User: The target is nuclear transport factor 2 from Ustilaginomycotina: MEQVAQQFTDFYYSTFDADRSQLGSLYRPHSMLTFEGSQIQGAQGIVEKLVSLPFQKVQHKVDTRDAQPTGDGQSLVVLVTGMLLVDDGQNPLKFSQSFTLVPEGGSFYVFNDIFRLNYG

The starting binder is a nanobody: DVQLVESGGGLVQAGGSLRLSCAASGFTFSTNNMYWGRQAPGKGREWVSGISLTGGRTAYASSVKGRFTISRDNAKNTLYLQMNNLKPEDTALYYCVKPKGFVLLDGIPSDDFLYWGQGTQVTVSS

Here is the predicted structure of the unmutated complex.
Amino acid sequence: MEQVAQQFTDFYYSTFDADRSQLGSLYRPHSMLTFEGSQIQGAQGIVEKLVSLPFQKVQHKVDTRDAQPTGDGQSLVVLVTGMLLVDDGQNPLKFSQSFTLVPEGGSFYVFNDIFRLNYG
Amino acid sequence: DVQLVESGGGLVQAGGSLRLSCAASGFTFSTNNMYWGRQAPGKGREWVSGISLTGGRTAYASSVKGRFTISRDNAKNTLYLQMNNLKPEDTALYYCVKPKGFVLLDGIPSDDFLYWGQGTQVTVSS
């Protein structure tokens, strides 16, 4: 459980920070992203949203990661808290992000993805 | 285009060693878990070993654990498999494998989620 969550978040944030246009393979037509309250469904729309974000460079740092089984016990809910730096900024932004990971073909895809910046 | 080019195979006596290499191009190597698979004559493909994107975690099939060591050099975009104490049952075509998306280190995903190299032949004589 915890190893799946760690491997997934390592992949997700490394890929996001390197080239977020490559994240489409994680999502399916029924996947949903809620990004700061805006809801998007489907892999193409989700990737378009992420690519459209107003920064060129980003670095995520995971501070905490929790995982629990959900659904029939084979799916995972993963909660991440952490910080991100954008465009050589000196003040990290705090964030929380939740993923629901559903098993498929010996791996997992993202069914739900909820991202929030945390304002003090 | 994803390209995975394996090398280092050959004929070796039982008990011997070989080191396989895989030169990777056409994708960001350092953000991907990487794997070795193999296919013995007349048999299906078998997962052998996996390594995390940083190299900090590894996983092995029970049949090779303790004898094989997977490693990577992200600066050179190269994956390695050190094979020690080789046995005749290790005879196979060995493949470098890249997932198309997220795949667990010790998962056995369907072929639809994988890119496979051309393979390098390892033949272990008794």
């Amino acid at each position: 459980m915890e190893q799946v969550a760690q491997q997934f978040t390592d992949f997700y944030y490394s890929t996001f920070d390197a080239d977020r246009s490559q994240l489409g393979s994680l999502y399916r037509p029924h996947s949903m992203l809620t990004f700061e309250g805006s809801q998007i469904q489907g892999a193409q729309g989700i990737v378009e949203k992420l690519v459209s974000l107003p920064f060129q460079k980003v670095q995520h740092k995971v501070d905490t990661r929790d995982a629990q089984p959900t659904g029939d016990g084979q799916s995972l809910v993963v909660l991440v808290t952490g910080m991100l730096l954008v465009d050589d900024g000196q003040n990290p932004l705090k964030f929380s992000q939740s993923f629901t990971l559903v098993p498929e073909g010996g791996s997992f895809y993202v069914f739900n993805d909820i991202f929030r910046l945390n304002y003090g | 285009d994803v390209q995975l080019v394996e090398s280092g195979g050959g004929l070796v006596q039982a008990g011997g060693s070989l080191r396989l290499s895989c030169a990777a191009s056409g994708f960001t190597f350092s953000t991907n878990n990487m794997y070795w698979g193999r296919q013995a004559p007349g048999k299906g493909r078998e997962w052998v070993s996996g390594i995390s994107l940083t190299g900090g975690r590894t996983a092995y099939a029970s049949s090779v654990k303790g004898r094989f060591t997977i490693s990577r050099d992200n600066a050179k975009n190269t994956l390695y498999l050190q094979m020690n104490n080789l046995k005749p049952e290790d005879t196979a075509l060995y493949y470098c494998v890249k997932p198309k998306g997220f795949v667990l280190l010790d998962g056995i995903p369907s072929d639809d989620f994988l890119y496979w190299g051309q393979g390098t032949q390892v033949t272990v004589s008794s």

Where do they meet?

Expert: The site combines a helical surface of the target, including Gln7, Phe8, Phe11 and Ser14, with the strand and loop residues from Glu104 to Phe108. The nanobody reaches it with CDR3, helped by CDR2. Numbering is sequential along each chain, not an antibody scheme. All structures and outcomes here are computed, not measured. Each design is built on and compared with the best so far, the incumbent.

User: What does Phe102→Leu do in the binder's CDR3?

Expert: It is predicted to be severely damaging. Phe102 packs against target Gln7, Phe8, Phe11 and Phe108, while its backbone hydrogen-bonds to target Ser107. With leucine, no reliable binding arrangement emerges. Leucine is hydrophobic too, but probably cannot replace a broad, flat ring among these aromatic neighbours.

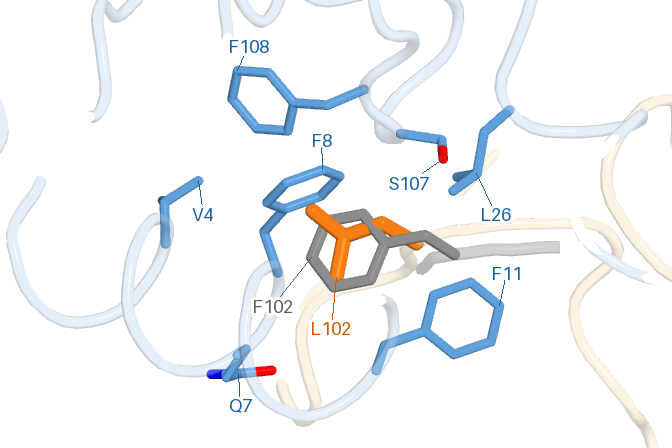
Phe102→Leu near target Phe8, Phe11 and Phe108, with the old side chain gray, the new one orange and target residues blue. Only one of the repeated predictions is pictured each time, with dashes for its possible hydrogen bonds; the text follows the consensus of the predictions, so the two can differ.

User: And Phe102→Val/Pro109→Thr/Ser110→Glu?

Expert: The predicted effect is strongly negative, and the binder's placement is uncertain. Binder Pro109 and Ser110 only graze the target's glycine loop, so losing the well-packed ring at 102 is the likeliest cause, though this design cannot separate the mutations.

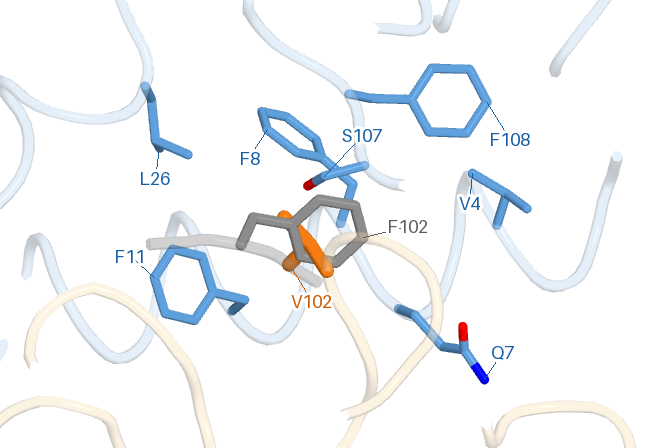
Phe102→Val beside target Gln7, Phe8, Phe11 and Phe108.

User: What about Leu105→Thr/Ser110→Glu/Phe113→Tyr?

Expert: This is predicted to improve binding, and it becomes the incumbent. Binder Thr105 keeps the backbone hydrogen bond to target Gln7 and trades leucine's packing for a side-chain hydrogen bond. Binder Glu110 now rests on target Gly105, bonding backbone to backbone. Binder Tyr113 retains the ring's packing on target Glu104 and Gly105, and its hydroxyl bonds to Glu104. Binder Phe102 also gains a backbone bond with target Phe108. Polar groups seem to find suitable partners, but the credit belongs to the mutations jointly.

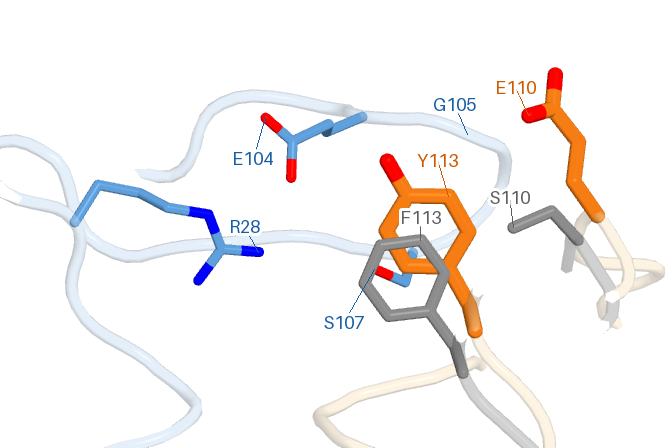
Phe113→Tyr and Ser110→Glu near target Glu104, Gly105 and Ser107.

User: How does Lys100→Asn/Pro109→Tyr fare?

Expert: It is expected to be a weaker binder. Binder Pro109 rests on target Gly106, whereas tyrosine spreads from Gly105 to Ser107 and bonds to the Gly106 backbone. However, binder Lys100's backbone bond to target Ser25 disappears, as does the one between binder Phe102 and target Phe108. The added surface apparently fails to repay a disturbed CDR3 backbone.

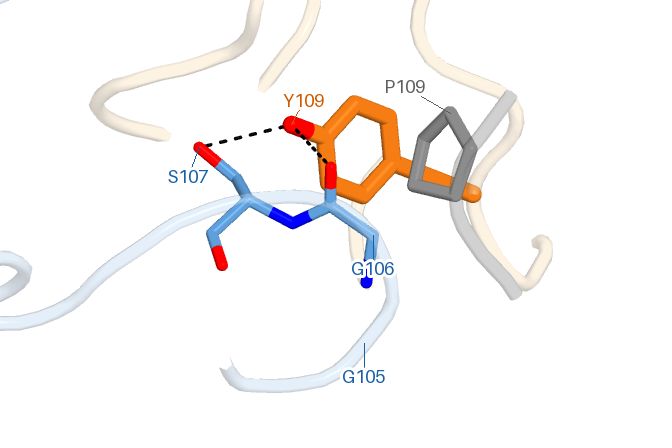
Pro109→Tyr beside target Gly105, Gly106 and Ser107.

User: What happens with Thr31→His/Leu53→Phe/Arg57→Thr?

Expert: These mutations are predicted to impair binding greatly, leaving no dependable model of the complex. In the incumbent, CDR1's Thr31 lies against target Ser14 and Thr15, while CDR2's Leu53 and Arg57 touch target Asp10 and Gln7, respectively. The new rings may crowd the helix, and threonine lacks arginine's reach, but the cause is unresolved.

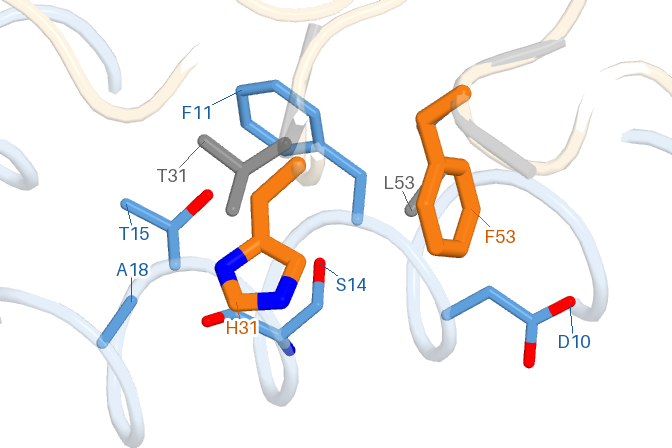
Thr31→His and Leu53→Phe near target Asp10, Ser14 and Thr15.

User: And Phe102→Leu/Thr105→Ser/Pro109→Arg?

Expert: A much weaker binder is expected, with no settled orientation. Serine could in principle keep binder Thr105's bonds to target Gln7, while arginine removes the rigid proline lying on target Gly106. Neither can be judged here, since leucine at 102 is damaging by itself in the starting design.

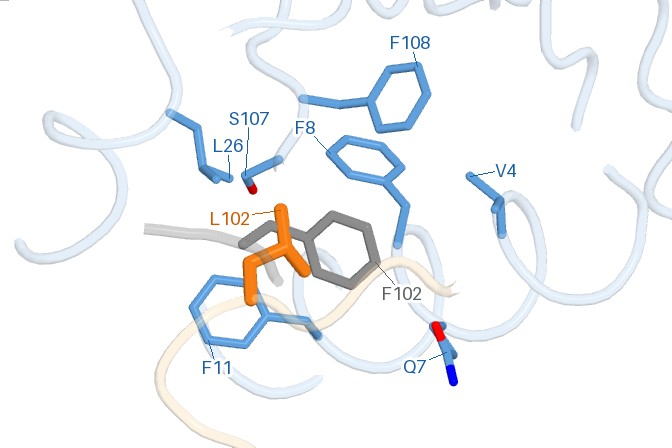
Phe102→Leu among target Gln7, Phe8, Phe11 and Phe108.

User: What does Phe102→Val do alone?

Expert: Its predicted effect is sharply negative, and the binder cannot be placed with confidence. Valine is short and branches close to the backbone, so it probably falls short of the target phenylalanines that the ring reaches.

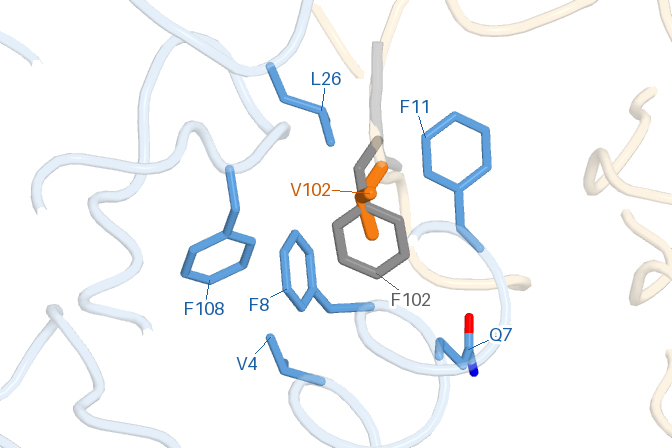
Phe102→Val near target Phe8, Phe11 and Phe108.

User: How about Thr31→Lys/Phe102→Leu/Pro109→Phe?

Expert: The combination is predicted to be highly damaging and yields no trustworthy complex. It puts a long, charged side chain by target Ser14 and Thr15 and a bulky one by target Gly106. It also removes the ring at binder position 102, which could be explanation enough.

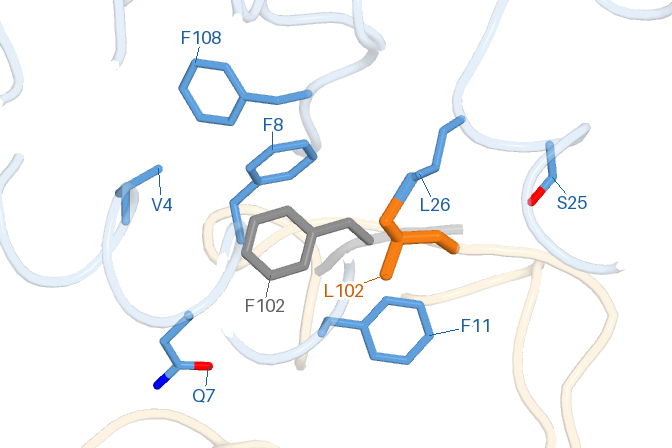
Phe102→Leu with target Gln7, Phe8, Phe11 and Phe108.

User: What comes of Leu53→Val/Gly101→Leu/Tyr113→Ile?

Expert: It is predicted to impair binding severely, and the docking is unresolved. Valine shortens the binder side chain touching target Asp10. Leucine adds bulk where binder Gly101 skims target Phe11 and Ser25, and may restrict the loop's shape. Isoleucine lacks the hydroxyl that binder Tyr113 offers target Glu104. Any of these could contribute.

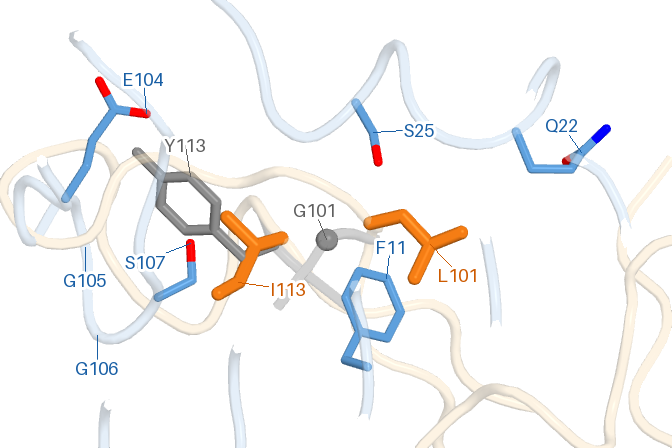
Tyr113→Ile and Gly101→Leu, laid onto the incumbent's pose, near target Phe11, Ser25 and Glu104.

User: What about Thr31→Glu?

Expert: This mutation is predicted to be very damaging, with no credible bound arrangement. Binder Thr31 sits directly against target Ser14 and Thr15, and a longer, charged side chain is probably hard to accommodate there.

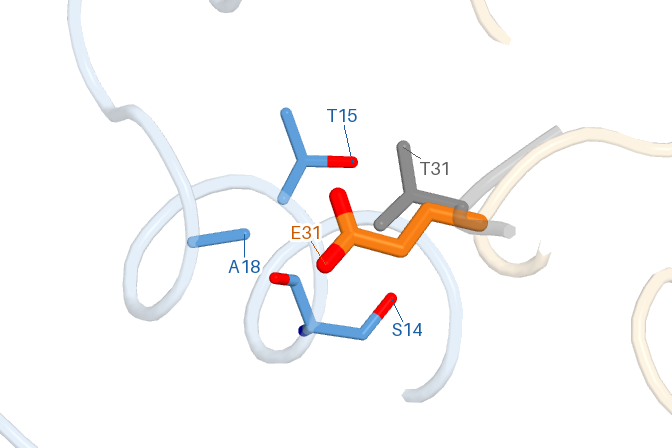
Thr31→Glu beside target Ser14, Thr15 and Ala18.

User: And Thr31→Ser?

Expert: It is predicted to be highly advantageous, and this design takes over as incumbent. Serine keeps the packing on target Ser14 and Thr15 and adds hydrogen bonds to the side chain and backbone of Ser14. Shedding threonine's methyl group plausibly lets the hydroxyl settle into a better bonding position.

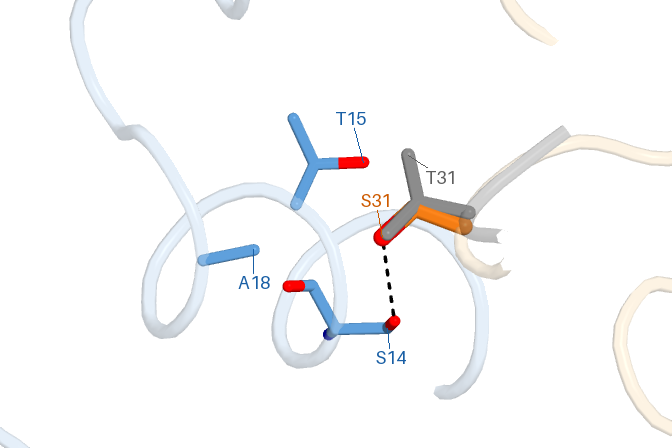
Thr31→Ser beside target Ser14, Thr15 and Ala18.

User: What does Leu53→Met/Ile108→Asn do?

Expert: The predicted effect is positive, so both mutations enter the incumbent. Binder Leu53 touches target Asp10, while the longer, flexible methionine reaches target Ser14 as well. Binder Ile108 only brushes target Gly106, and asparagine has no lasting contact. Methionine's wider packing may explain the gain, but neither mutation is tested alone.

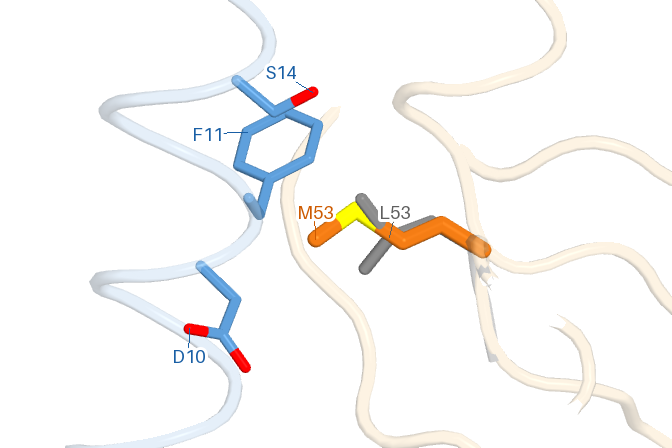
Leu53→Met near target Asp10, Phe11 and Ser14.

User: How does Tyr113→Asn fare?

Expert: It is expected to be a far weaker binder. Binder Tyr113 bonds to target Glu104 and packs on Glu104, Gly105 and Ser107. Asparagine gives this up for a hydrogen bond to the target Gly105 backbone. Binder Phe102 also loses its bond to target Ser107, although binder Met53 gains contact with target Phe11. Polarity alone seems no substitute for the ring's reach and surface.

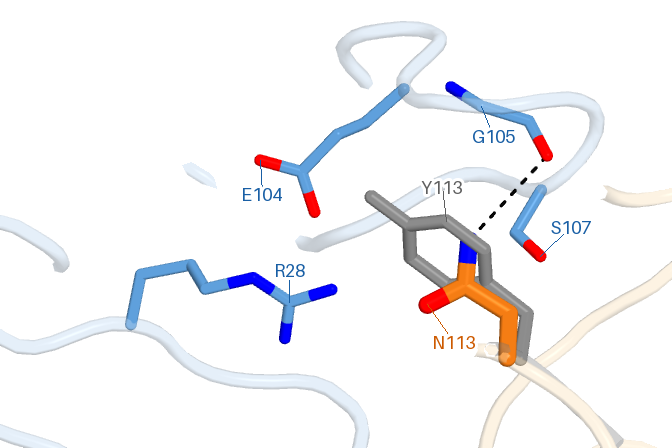
Tyr113→Asn near target Glu104, Gly105 and Ser107.

User: And Thr28→His/Phe102→Leu?

Expert: The pair is predicted to impair binding substantially. In CDR1, histidine keeps Thr28's packing on target Ala18 but loses its backbone and side-chain bonds to target Gln22. Binder Leu102 keeps the backbone bonds and most of the packing, yet no longer reaches target Phe11. That suggests what leucine lacks, although both losses may count.

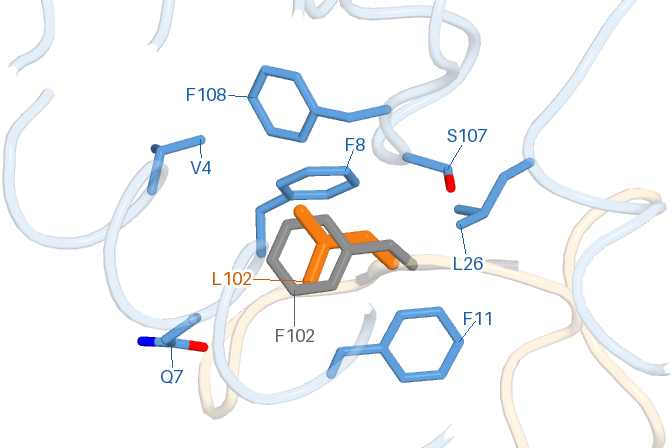
Phe102→Leu beside target Phe8, Phe11 and Phe108.

User: What about Ser31→His?

Expert: The predicted effect is heavily negative. Histidine still bonds to the backbone of target Ser14, but loses the bond to its side chain and packs on target Ala18 instead of Thr15. Nearby, binder Thr28 loses its hold on target Ala18 and Gln22. The larger ring appears to displace this part of CDR1.

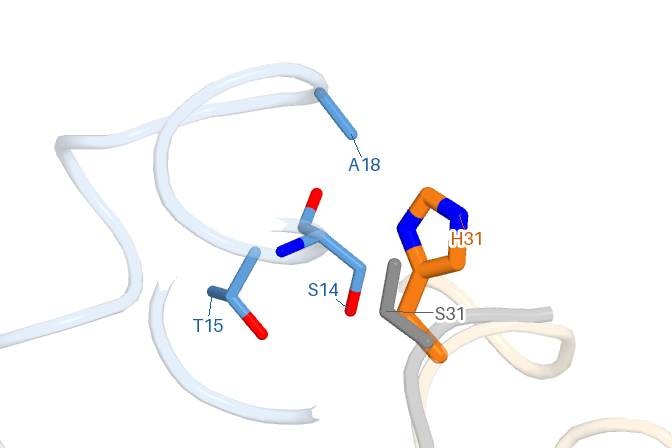
Ser31→His beside target Ser14, Thr15 and Ala18.

User: What happens with Phe102→Gly/Leu104→Tyr?

Expert: This design is predicted to be severely damaging to the interface, whose geometry is left in doubt. Glycine removes the binder side chain that contacts the target's aromatic cluster. Tyrosine enlarges binder Leu104, which fits against target Val4, Gln7 and Phe108. The missing ring is the likelier culprit, but tyrosine's share is unknown.

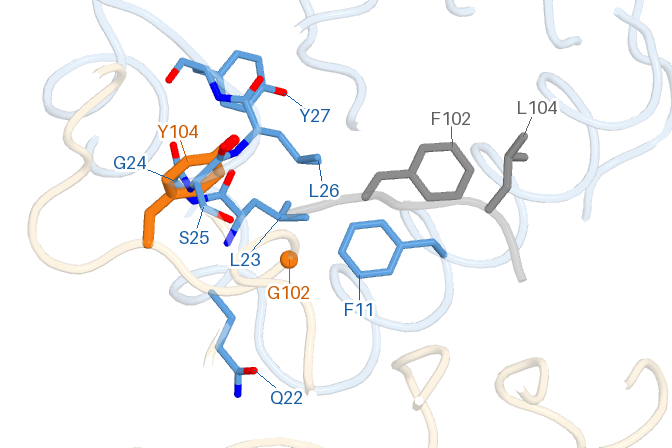
Phe102→Gly and Leu104→Tyr, laid onto the incumbent's pose, with target Phe11, Gln22, Ser25 and Leu26.

User: And Arg57→Trp?

Expert: It is predicted to impair binding. Binder Arg57 hydrogen-bonds to target Gln3, whereas tryptophan only packs against target Gln3 and Gln7. These polar glutamines seem better served by a flexible hydrogen-bond donor than by a rigid ring.

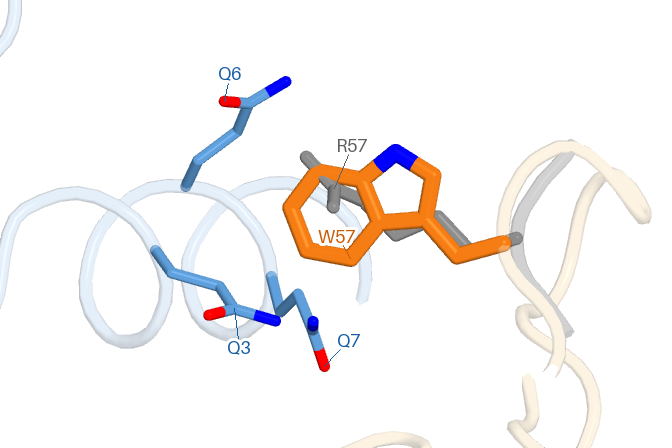
Arg57→Trp near target Gln3, Gln6 and Gln7.

User: Which design is best overall?

Expert: The incumbent carrying Thr31→Ser/Leu53→Met/Leu105→Thr/Ile108→Asn/Ser110→Glu/Phe113→Tyr. It is expected to be a much stronger binder than the starting design, and its interface is modelled with confidence.

Its sequence is: DVQLVESGGGLVQAGGSLRLSCAASGFTFSSNNMYWGRQAPGKGREWVSGISMTGGRTAYASSVKGRFTISRDNAKNTLYLQMNNLKPEDTALYYCVKPKGFVLTDGNPEDDYLYWGQGTQVTVSS

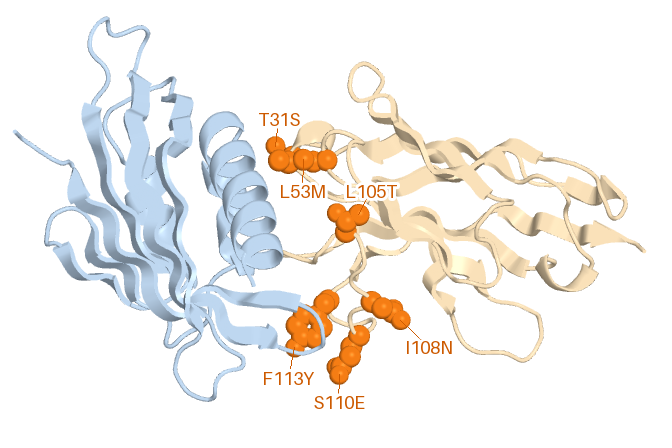
The whole final complex, with the target pale blue, the binder pale orange and side chains that differ from the start as orange spheres.

User: So what does this target want from a binder?

Expert: The predictions favor a hydrophobic centre with well-placed hydrogen bonds around it. Binder Phe102 supplies an aromatic ring for target Phe8, Phe11 and Phe108, and Leu104 beside it covers target Val4. The binder's CDR3 backbone also bonds to the target: Lys100 to Ser25, Phe102 to Ser107 and Phe108, Thr105 to Gln7, and Glu110 to Gly105.

Around that centre, they favor a small hydroxyl side chain at binder position 31 for target Ser14, a ring such as tyrosine at 113 for target Glu104, and arginine over tryptophan at 57. Binder Thr28, which bonds to target Gln22, and a flexible methionine at 53 also appear suitable, though their individual contributions are not isolated.

They argue against smaller aliphatic residues at binder position 102, bulky or charged ones at 31, a short polar one at 113, and added contacts that come at the cost of CDR3's backbone hydrogen bonds.